# Substitutions in a minibinder against a Sebaldella glyoxalase-family protein

The binder covers a stretch of β-sheet, with its bordering loops and short helices, on a glyoxalase/bleomycin resistance protein/dioxygenase from Sebaldella. The strands present aliphatic side chains and an asparagine, while the helices contribute tyrosines and acidic residues.

Target sequence: MIKSALPYLTFDGNCDEALSFYEEIFEAKVVEKALASEYNIETKNGEDMILNAILLLGENKILVGDKAEQYDGVGARSESSGQISIWLEIETEDNLNNICKKLREKKCEFLIDLHETFWDSKYVKIKDNFGIIWELNYQKN

The starting design is a 72-residue minibinder with three helices. Helix 3 makes most of the contacts, assisted by helix 1.

Starting sequence: SEEAAKEFRKLMVDLVAEYLDEHPEVDDPDAAASEFRDVVEEEAEEYGLDPDIQRAFVRKLFRVLFAQRRSQ

Folding the sequences together gives this model.
Amino acid sequence: MIKSALPYLTFDGNCDEALSFYEEIFEAKVVEKALASEYNIETKNGEDMILNAILLLGENKILVGDKAEQYDGVGARSESSGQISIWLEIETEDNLNNICKKLREKKCEFLIDLHETFWDSKYVKIKDNFGIIWELNYQKN
Amino acid sequence: SEEAAKEFRKLMVDLVAEYLDEHPEVDDPDAAASEFRDVVEEEAEEYGLDPDIQRAFVRKLFRVLFAQRRSQ
Repeated sequence: MIKSALPYLTFDGNCDEALSFYEEIFEAKVVEKALASEYNIETKNGEDMILNAILLLGENKILVGDKAEQYDGVGARSESSGQISIWLEIETEDNLNNICKKLREKKCEFLIDLHETFWDSKYVKIKDNFGIIWELNYQKN
Repeated sequence: SEEAAKEFRKLMVDLVAEYLDEHPEVDDPDAAASEFRDVVEEEAEEYGLDPDIQRAFVRKLFRVLFAQRRSQ
């Protein structure tokens, strides 16, 4: 039995910057953030790194961290394949509109512009400045 | 809690560092991390933390500390 399925977003040294971005854009909360410097762990080039953190979108968990060099494969890149995206169901139209306003201010790439769908939703698909693709949907009742 | 998570991580850093120092024959940090499966489960539950999430941290920790030792 699969116990859980959680996204893990791996960044190439800029995870802390990405976390601050998600806090601003999605009003995300960051919990259990572990910086290598907190444990006197020396990293490549003397730069700090996120060993692990939990990004909370409402009550939903996404795991994040910086790449552990060759052992952790590749980090997040601006050249995403587009095969994977994270789908966010947004509770209100005003919240969706506000998130989109913030995304435009940050000059993120809108892959599919904000629009009304024929199945009575408001929807947008974006690629953030870290290469992560998000689909945001507000379902009208 | 955040305090519990910090104390857990301090404990794991100490235990993983000691293990790698005592076992210089280790050549695969993921295989070595598997040796900590039960310790992580028991300690995470004692600290009131989700052991599945803490296993992800400990695996990353093994990778980072192993890489550090190989570069010296």

All structures are computed, as is every judgment that a substitution strengthens, weakens or preserves binding; none is measured. Substitutions are always in the binder, and each mutant is made from and compared with the parent, the best design at that point.

1. L49E, K60R and V64E alter one loop position and two in helix 3. L49 grazes target E32, and V64 rests on target M49 and L51. K60 lies against target L51 and A68, pairs with D72, and hydrogen-bonds to Y8 and the backbone of L51 and D66. Incorporating the three substitutions is predicted to reduce affinity sharply. No reliable bound structure emerges. A carboxylate facing methionine and leucine is a plausible cause, although V64E is not tested alone.

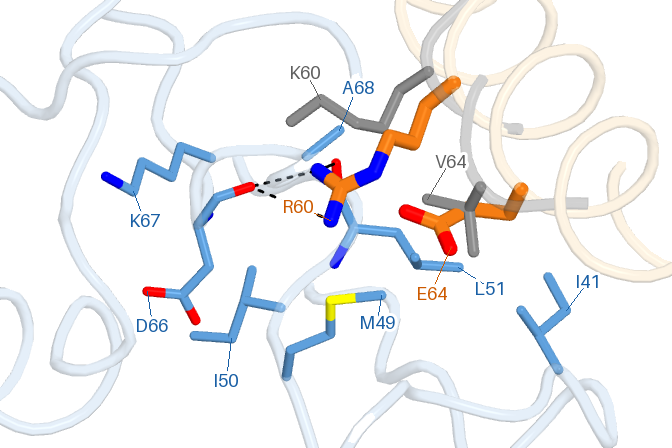
K60R and V64E near target M49, L51, D66 and A68, with old side chains gray, new ones orange and target residues blue. Each close-up shows one of several predicted models, with close polar atoms joined by dashes; only those that persist from model to model count as bonds in the text.

2. R9E, A56T and R70Q are combined. In helix 1, R9 contacts target A34 and Y39 and hydrogen-bonds to Y39 and the K33 backbone. In helix 3, A56 and R70 only brush target Y8 and Y71, respectively. Against the target, this mutant is predicted to perform better than the parent, and it becomes the new parent. T56 hydrogen-bonds to target N52, E9 keeps the bond to target Y39 despite lying near acidic E38, and Q70 remains peripheral. Binder K6 now engages the target's K33 backbone and E38, while binder K60 loses its salt bridge. The new polar contacts may account for the gain, but this mutant cannot apportion it.

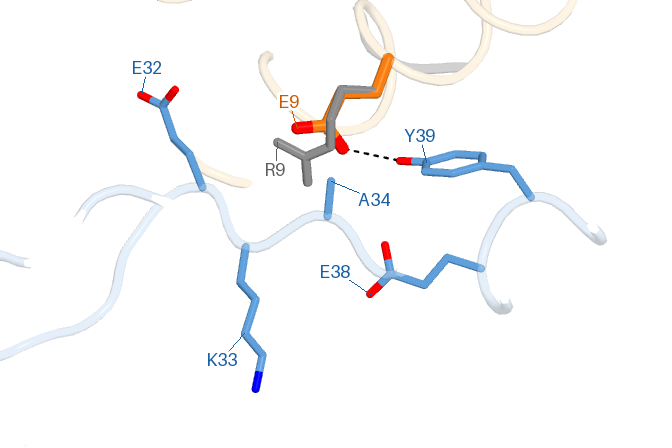
R9E with target K33, A34, E38 and Y39.

3. K6R, E9G and Q68A replace the lysine bonded to target K33 and E38, the glutamate on target Y39, and a helix 3 glutamine that skims target I41 and E42. Predicted affinity after these substitutions stands about level with that of the parent, which is retained. All three new residues make only marginal contact, and binder F57 gains contact with target Y39. That packing, with relief of the repulsion from target E38, may offset the lost bonds.

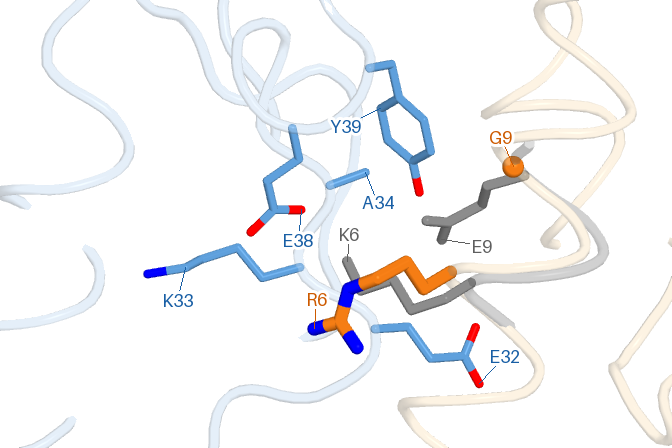
K6R and E9G with target K33, E38 and Y39.

4. F57I, L61R and F66M all fall in helix 3. F57 covers target A34, L51 and N52, L61 lightly touches target I41 and L51, and F66 leans on target Y71. The computed affinity of this mutant trails that of the parent by a wide margin. The binder cannot be placed with confidence. Losing aromatic bulk or bringing a charge toward aliphatic side chains could each be responsible.

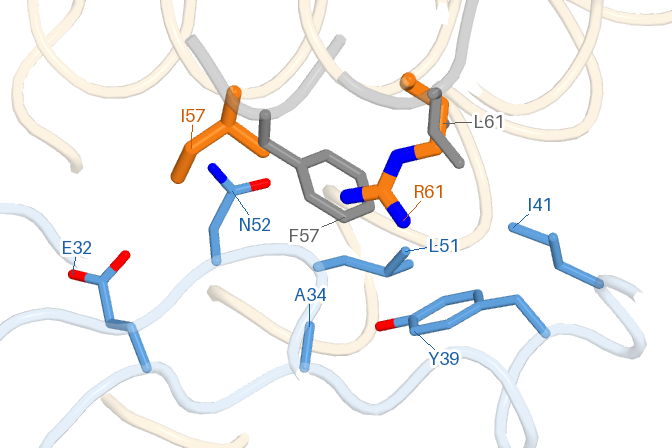
F57I and L61R with target A34, I41, L51 and N52.

5. Q54K replaces a helix 3 glutamine that hydrogen-bonds to target E32. Incorporating it is expected to boost affinity, and the mutant becomes the parent. Binder K54 forms a salt bridge with the same glutamate, and this charge pairing is the likely source of the gain. Elsewhere, binder I53 adds contact with target L6, and binder K60 loses its hydrogen bond to target Y8.

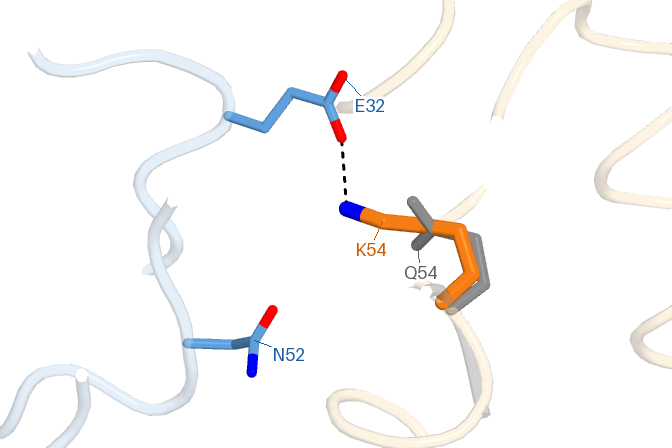
Q54K with target E32 and N52.

6. T56S, R63M and Q68M lie along helix 3. T56 hydrogen-bonds to target N52, and Q68 grazes target I41 and E42. R63 lies against target Y71 and D72, bonding to the backbone of the first and forming a salt bridge with the second. In the predictions, this mutant performs worse than the parent. S56 preserves the hydrogen bond and M68 meets target I41, while M63 keeps the packing but neither polar interaction. The loss of arginine is therefore the likeliest cause, though it is not isolated.

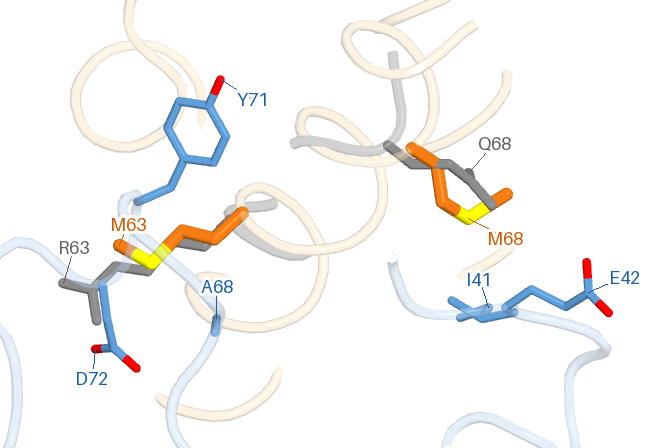
R63M and Q68M with target I41, E42, Y71 and D72.

7. E2H changes a residue at the start of helix 1 that rests on target V31 and hydrogen-bonds to the E32 backbone. Modelled affinity after E2H is roughly level with that of the parent, which is kept. Histidine makes no lasting target contact, and binder P29 leaves target Y71. The glutamate's contacts thus appear dispensable.

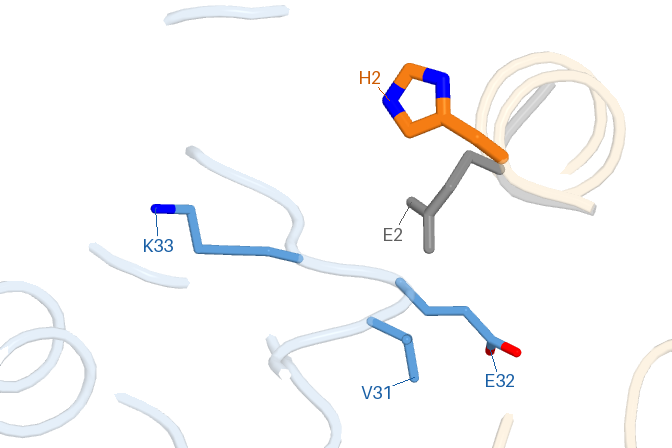
E2H with target V31, E32 and K33.

8. E9Q, A67G and Q68N alter the glutamate bonded to target Y39, a helix 3 alanine against target Y71, and the glutamine near target I41 and E42. The affinity they confer is predicted to about equal that of the parent, and they are not carried forward. Q9 holds target Y39 without repelling E38, and N68 bonds to the target's E42 backbone. However, G67 scarcely reaches target Y71, and binder R63 loses its backbone bond there. Small gains and losses may cancel.

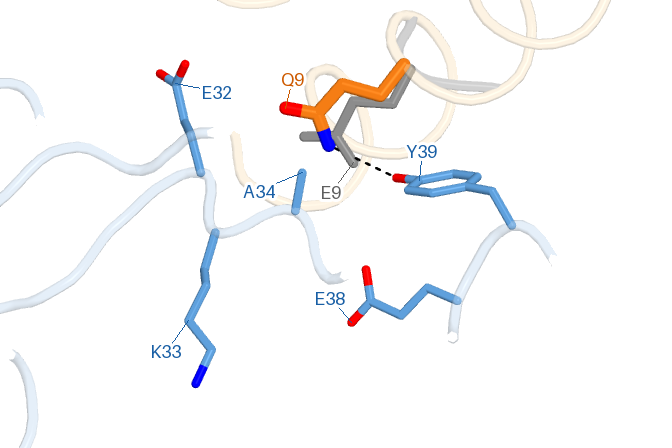
E9Q with target A34, E38 and Y39.

9. K10L, P29M and Q68L place one substitution in each helix. K10 brushes target Y39, P29 sits against target Y71, and Q68 skims target I41 and E42. Incorporating the set is predicted to reduce affinity. L10 settles on target Y39 and L68 on target E42 and T43, but M29 hardly meets target Y71, which also loses its packing with binder A67 and its backbone bond with binder R63. A looser hold on this tyrosine may outweigh the added contacts.

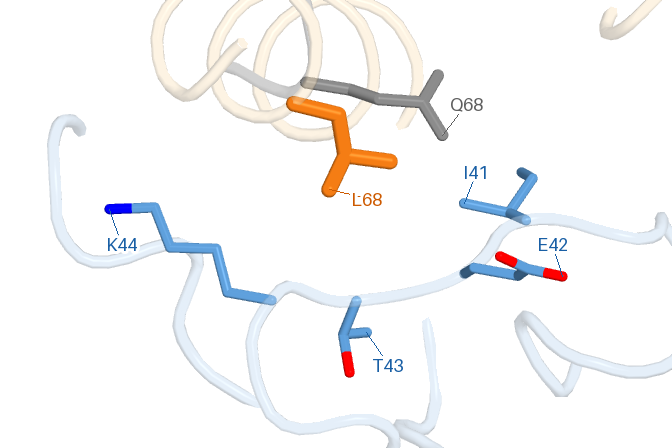
Q68L with target I41, E42, T43 and K44.

10. E9R restores the starting residue where glutamate bonds to target Y39 close to E38. Against the target, the mutant is expected to perform worse than the parent. R9 keeps the tyrosine bond and adds contact with target A34, but forms no salt bridge to E38, and binder K6 loses its bonds to target K33 and E38. Arginine may repel or crowd this lysine, one helical turn away. Mutant 3 tolerates losing those bonds, so this is at most a partial explanation.

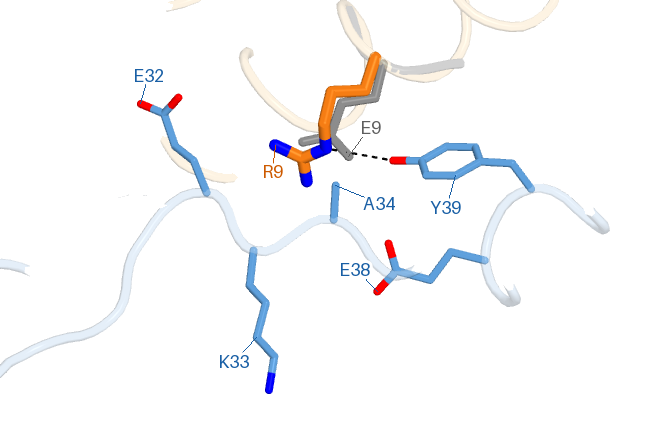
E9R with target K33, A34, E38 and Y39.

11. K6L, I53M and K54I replace the lysines paired with target E38 and E32, along with a helix 3 isoleucine seated on target L6, I54 and L63. Predicted affinity after these substitutions stands far below that of the parent. L6 of the binder meets target Y39, M53 shifts toward target E32 and N52, and the new isoleucine finds no stable partner. Binder D50 gains contacts but brings its negative charge close to target E32. Losing two salt bridges while disturbing the packing on the sheet probably explains the decline.

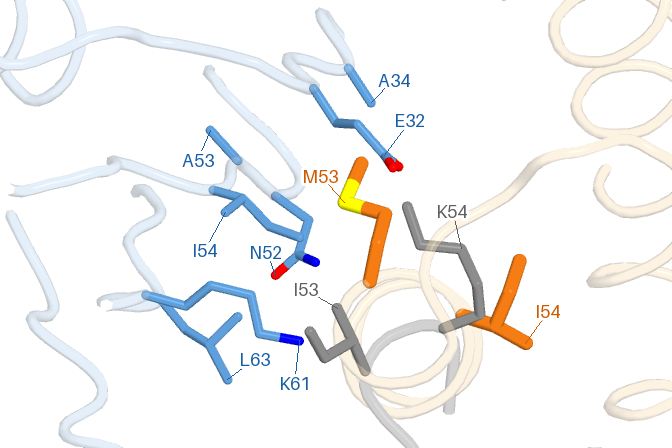
I53M and K54I with target E32, N52, I54 and L63.

12. E9P, R55E and R63M change the glutamate on target Y39, a helix 3 arginine near target K3, and the arginine holding target Y71 and D72. The computed affinity of the combination falls far short of the parent's. P9 contacts target E38 and Y39, E55 has no steady partner, and M63 keeps only packing against target Y71. Binder E2 and K6 also lose their polar contacts. Proline, which lacks a backbone hydrogen-bond donor, may distort helix 1 and compound the loss of R63.

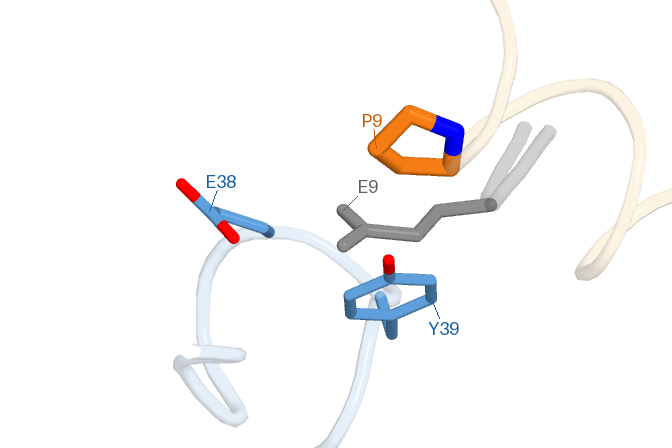
E9P with target E38 and Y39, with the old binder superimposed on the new pose.

13. E2L puts leucine in place of the glutamate that contacts target V31 and the E32 backbone. Incorporating it is predicted to lower affinity. Leucine only grazes target V31, binder E9 comes near the like-charged target E32, and binder I53 loses contact with target L63. Because histidine gives up the glutamate's contacts without penalty, these wider shifts are a likelier cause than the missing hydrogen bond.

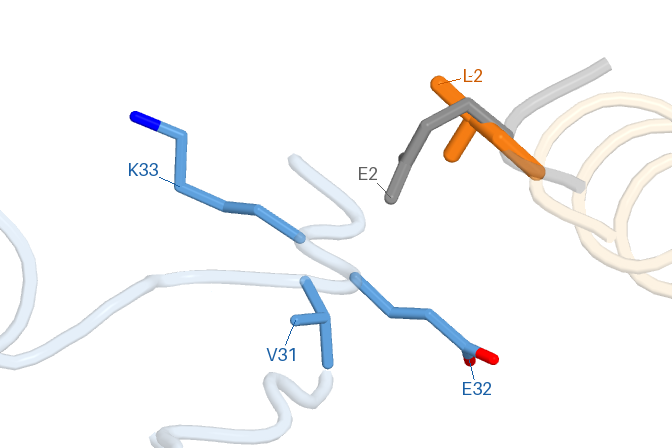
E2L with target V31, E32 and K33.

14. R55E, now alone, reverses the charge of the arginine lying near the positive target K3. The mutant is predicted to perform on par with the parent, which is retained. E55 forms no persistent contact, suggesting that the apparent repulsion costs little. The decline in mutant 12 therefore probably comes from its other substitutions.

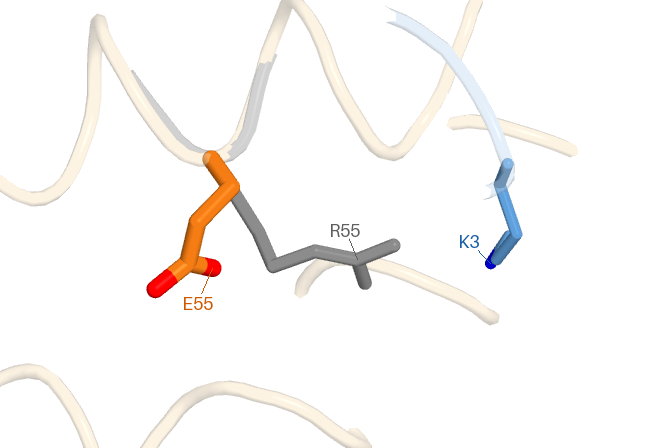
R55E with target K3.

15. T56A returns the threonine that hydrogen-bonds to target N52 to the starting alanine. Modelled affinity after T56A stands below that of the parent. Lacking a hydroxyl, alanine makes only glancing contact with target Y8, N52 and L63. This isolates a contribution from threonine, most likely its hydrogen bond, and suggests that A56T supplies part of the gain in mutant 2.

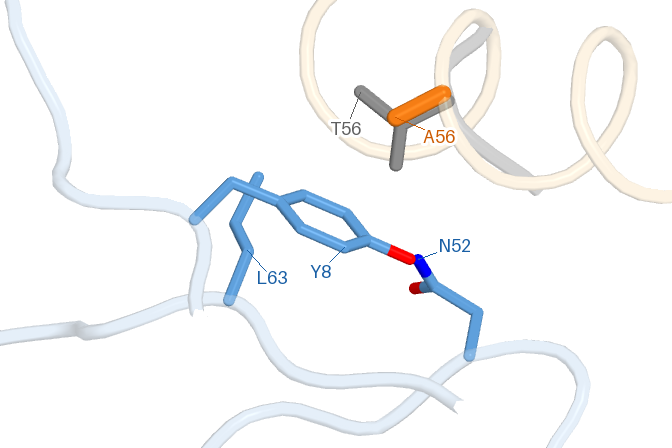
T56A with target Y8, N52 and L63.

16. E9W, K10L and R63H replace two helix 1 residues, one bonded to target Y39 and one brushing it, and the arginine engaging target Y71 and D72. The affinity they confer is predicted to trail the parent's greatly. W9 spreads over target A34, Y39 and N52, and L10 meets target Y39. H63 keeps only its packing against target Y71, and binder K6 loses both of its bonds. The added nonpolar contact apparently cannot make up for the lost polar interactions, although individual effects remain unresolved.

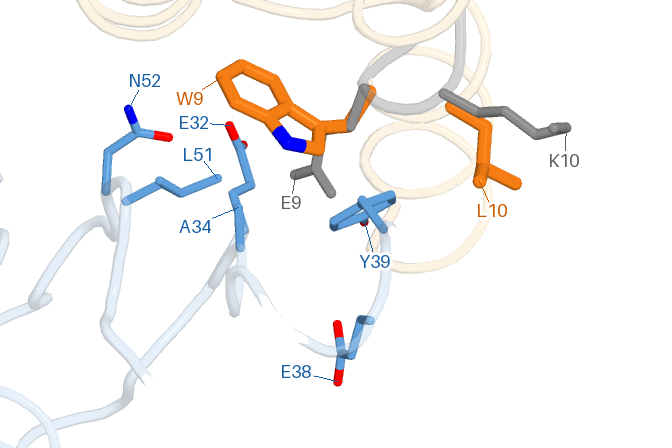
E9W and K10L with target A34, E38, Y39 and N52.

17. K10R, F66H and A67G alter the lysine at the edge of target Y39 and two helix 3 residues resting on target Y71. Incorporating them is expected to leave affinity essentially unchanged, and the parent is kept. R10 lies against target Y39, H66 hydrogen-bonds to target Y71, and binder Q68 bonds to the target's E42 backbone. G67 retains little contact, and binder V64 leaves target L51, so the exchanges may balance.

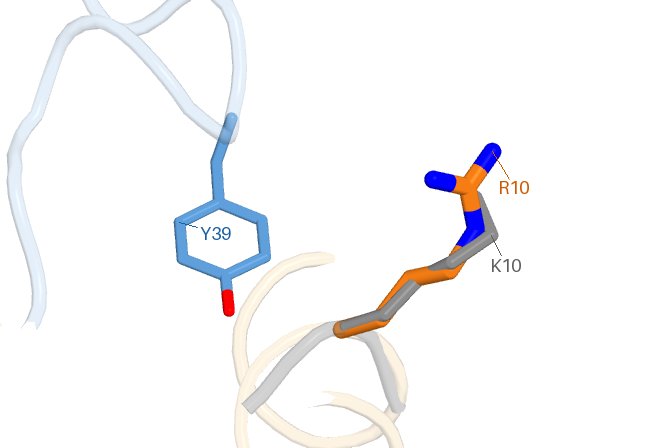
K10R with target Y39.

The best design is mutant 5, which carries R9E, Q54K, A56T and R70Q. It is predicted to bind far better than the starting design, and its interface is modelled with confidence.

Final sequence: SEEAAKEFEKLMVDLVAEYLDEHPEVDDPDAAASEFRDVVEEEAEEYGLDPDIKRTFVRKLFRVLFAQRQSQ

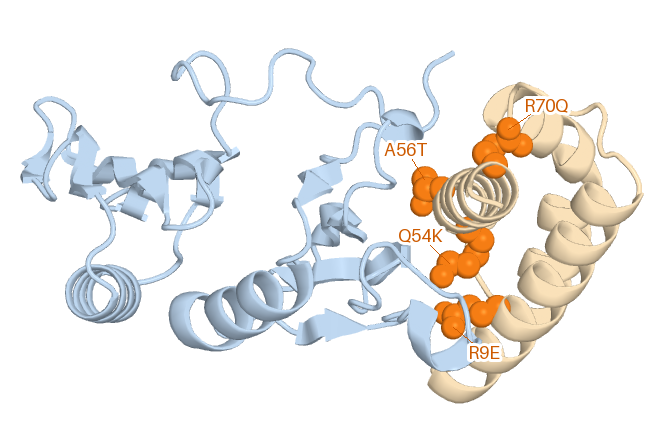
The final complex, with the target pale blue, the binder pale orange and side chains that differ from the start as orange spheres.

For this target, the predictions favor a nonpolar helix face on the sheet, with well-matched polar residues around it. Binder I53 covers target L6, I54 and L63, binder F57 covers target A34, L51 and N52, and binder V64 covers target M49 and L51. Every mutant altering one of these fares much worse, though always with other substitutions present. Single substitutions give the firmest support to lysine at binder position 54, opposite target E32, and threonine at 56, opposite target N52. Arginine at 63, against target Y71 and D72, also appears preferred, since all three combinations that remove it lower predicted affinity.

In helix 1, the predictions favor glutamate at 9 beside target Y39, with binder K6 reaching target E38. Glutamine and glycine at 9 are tolerated in combinations, as are some substitutions at binder positions 66 to 68, while E2H and R55E are each neutral alone. The predictions argue against arginine at 9, leucine at 2 and alanine at 56. Less directly, they disfavor proline or tryptophan at 9, charges at 61 or 64, and trading salt bridges for extra nonpolar contact.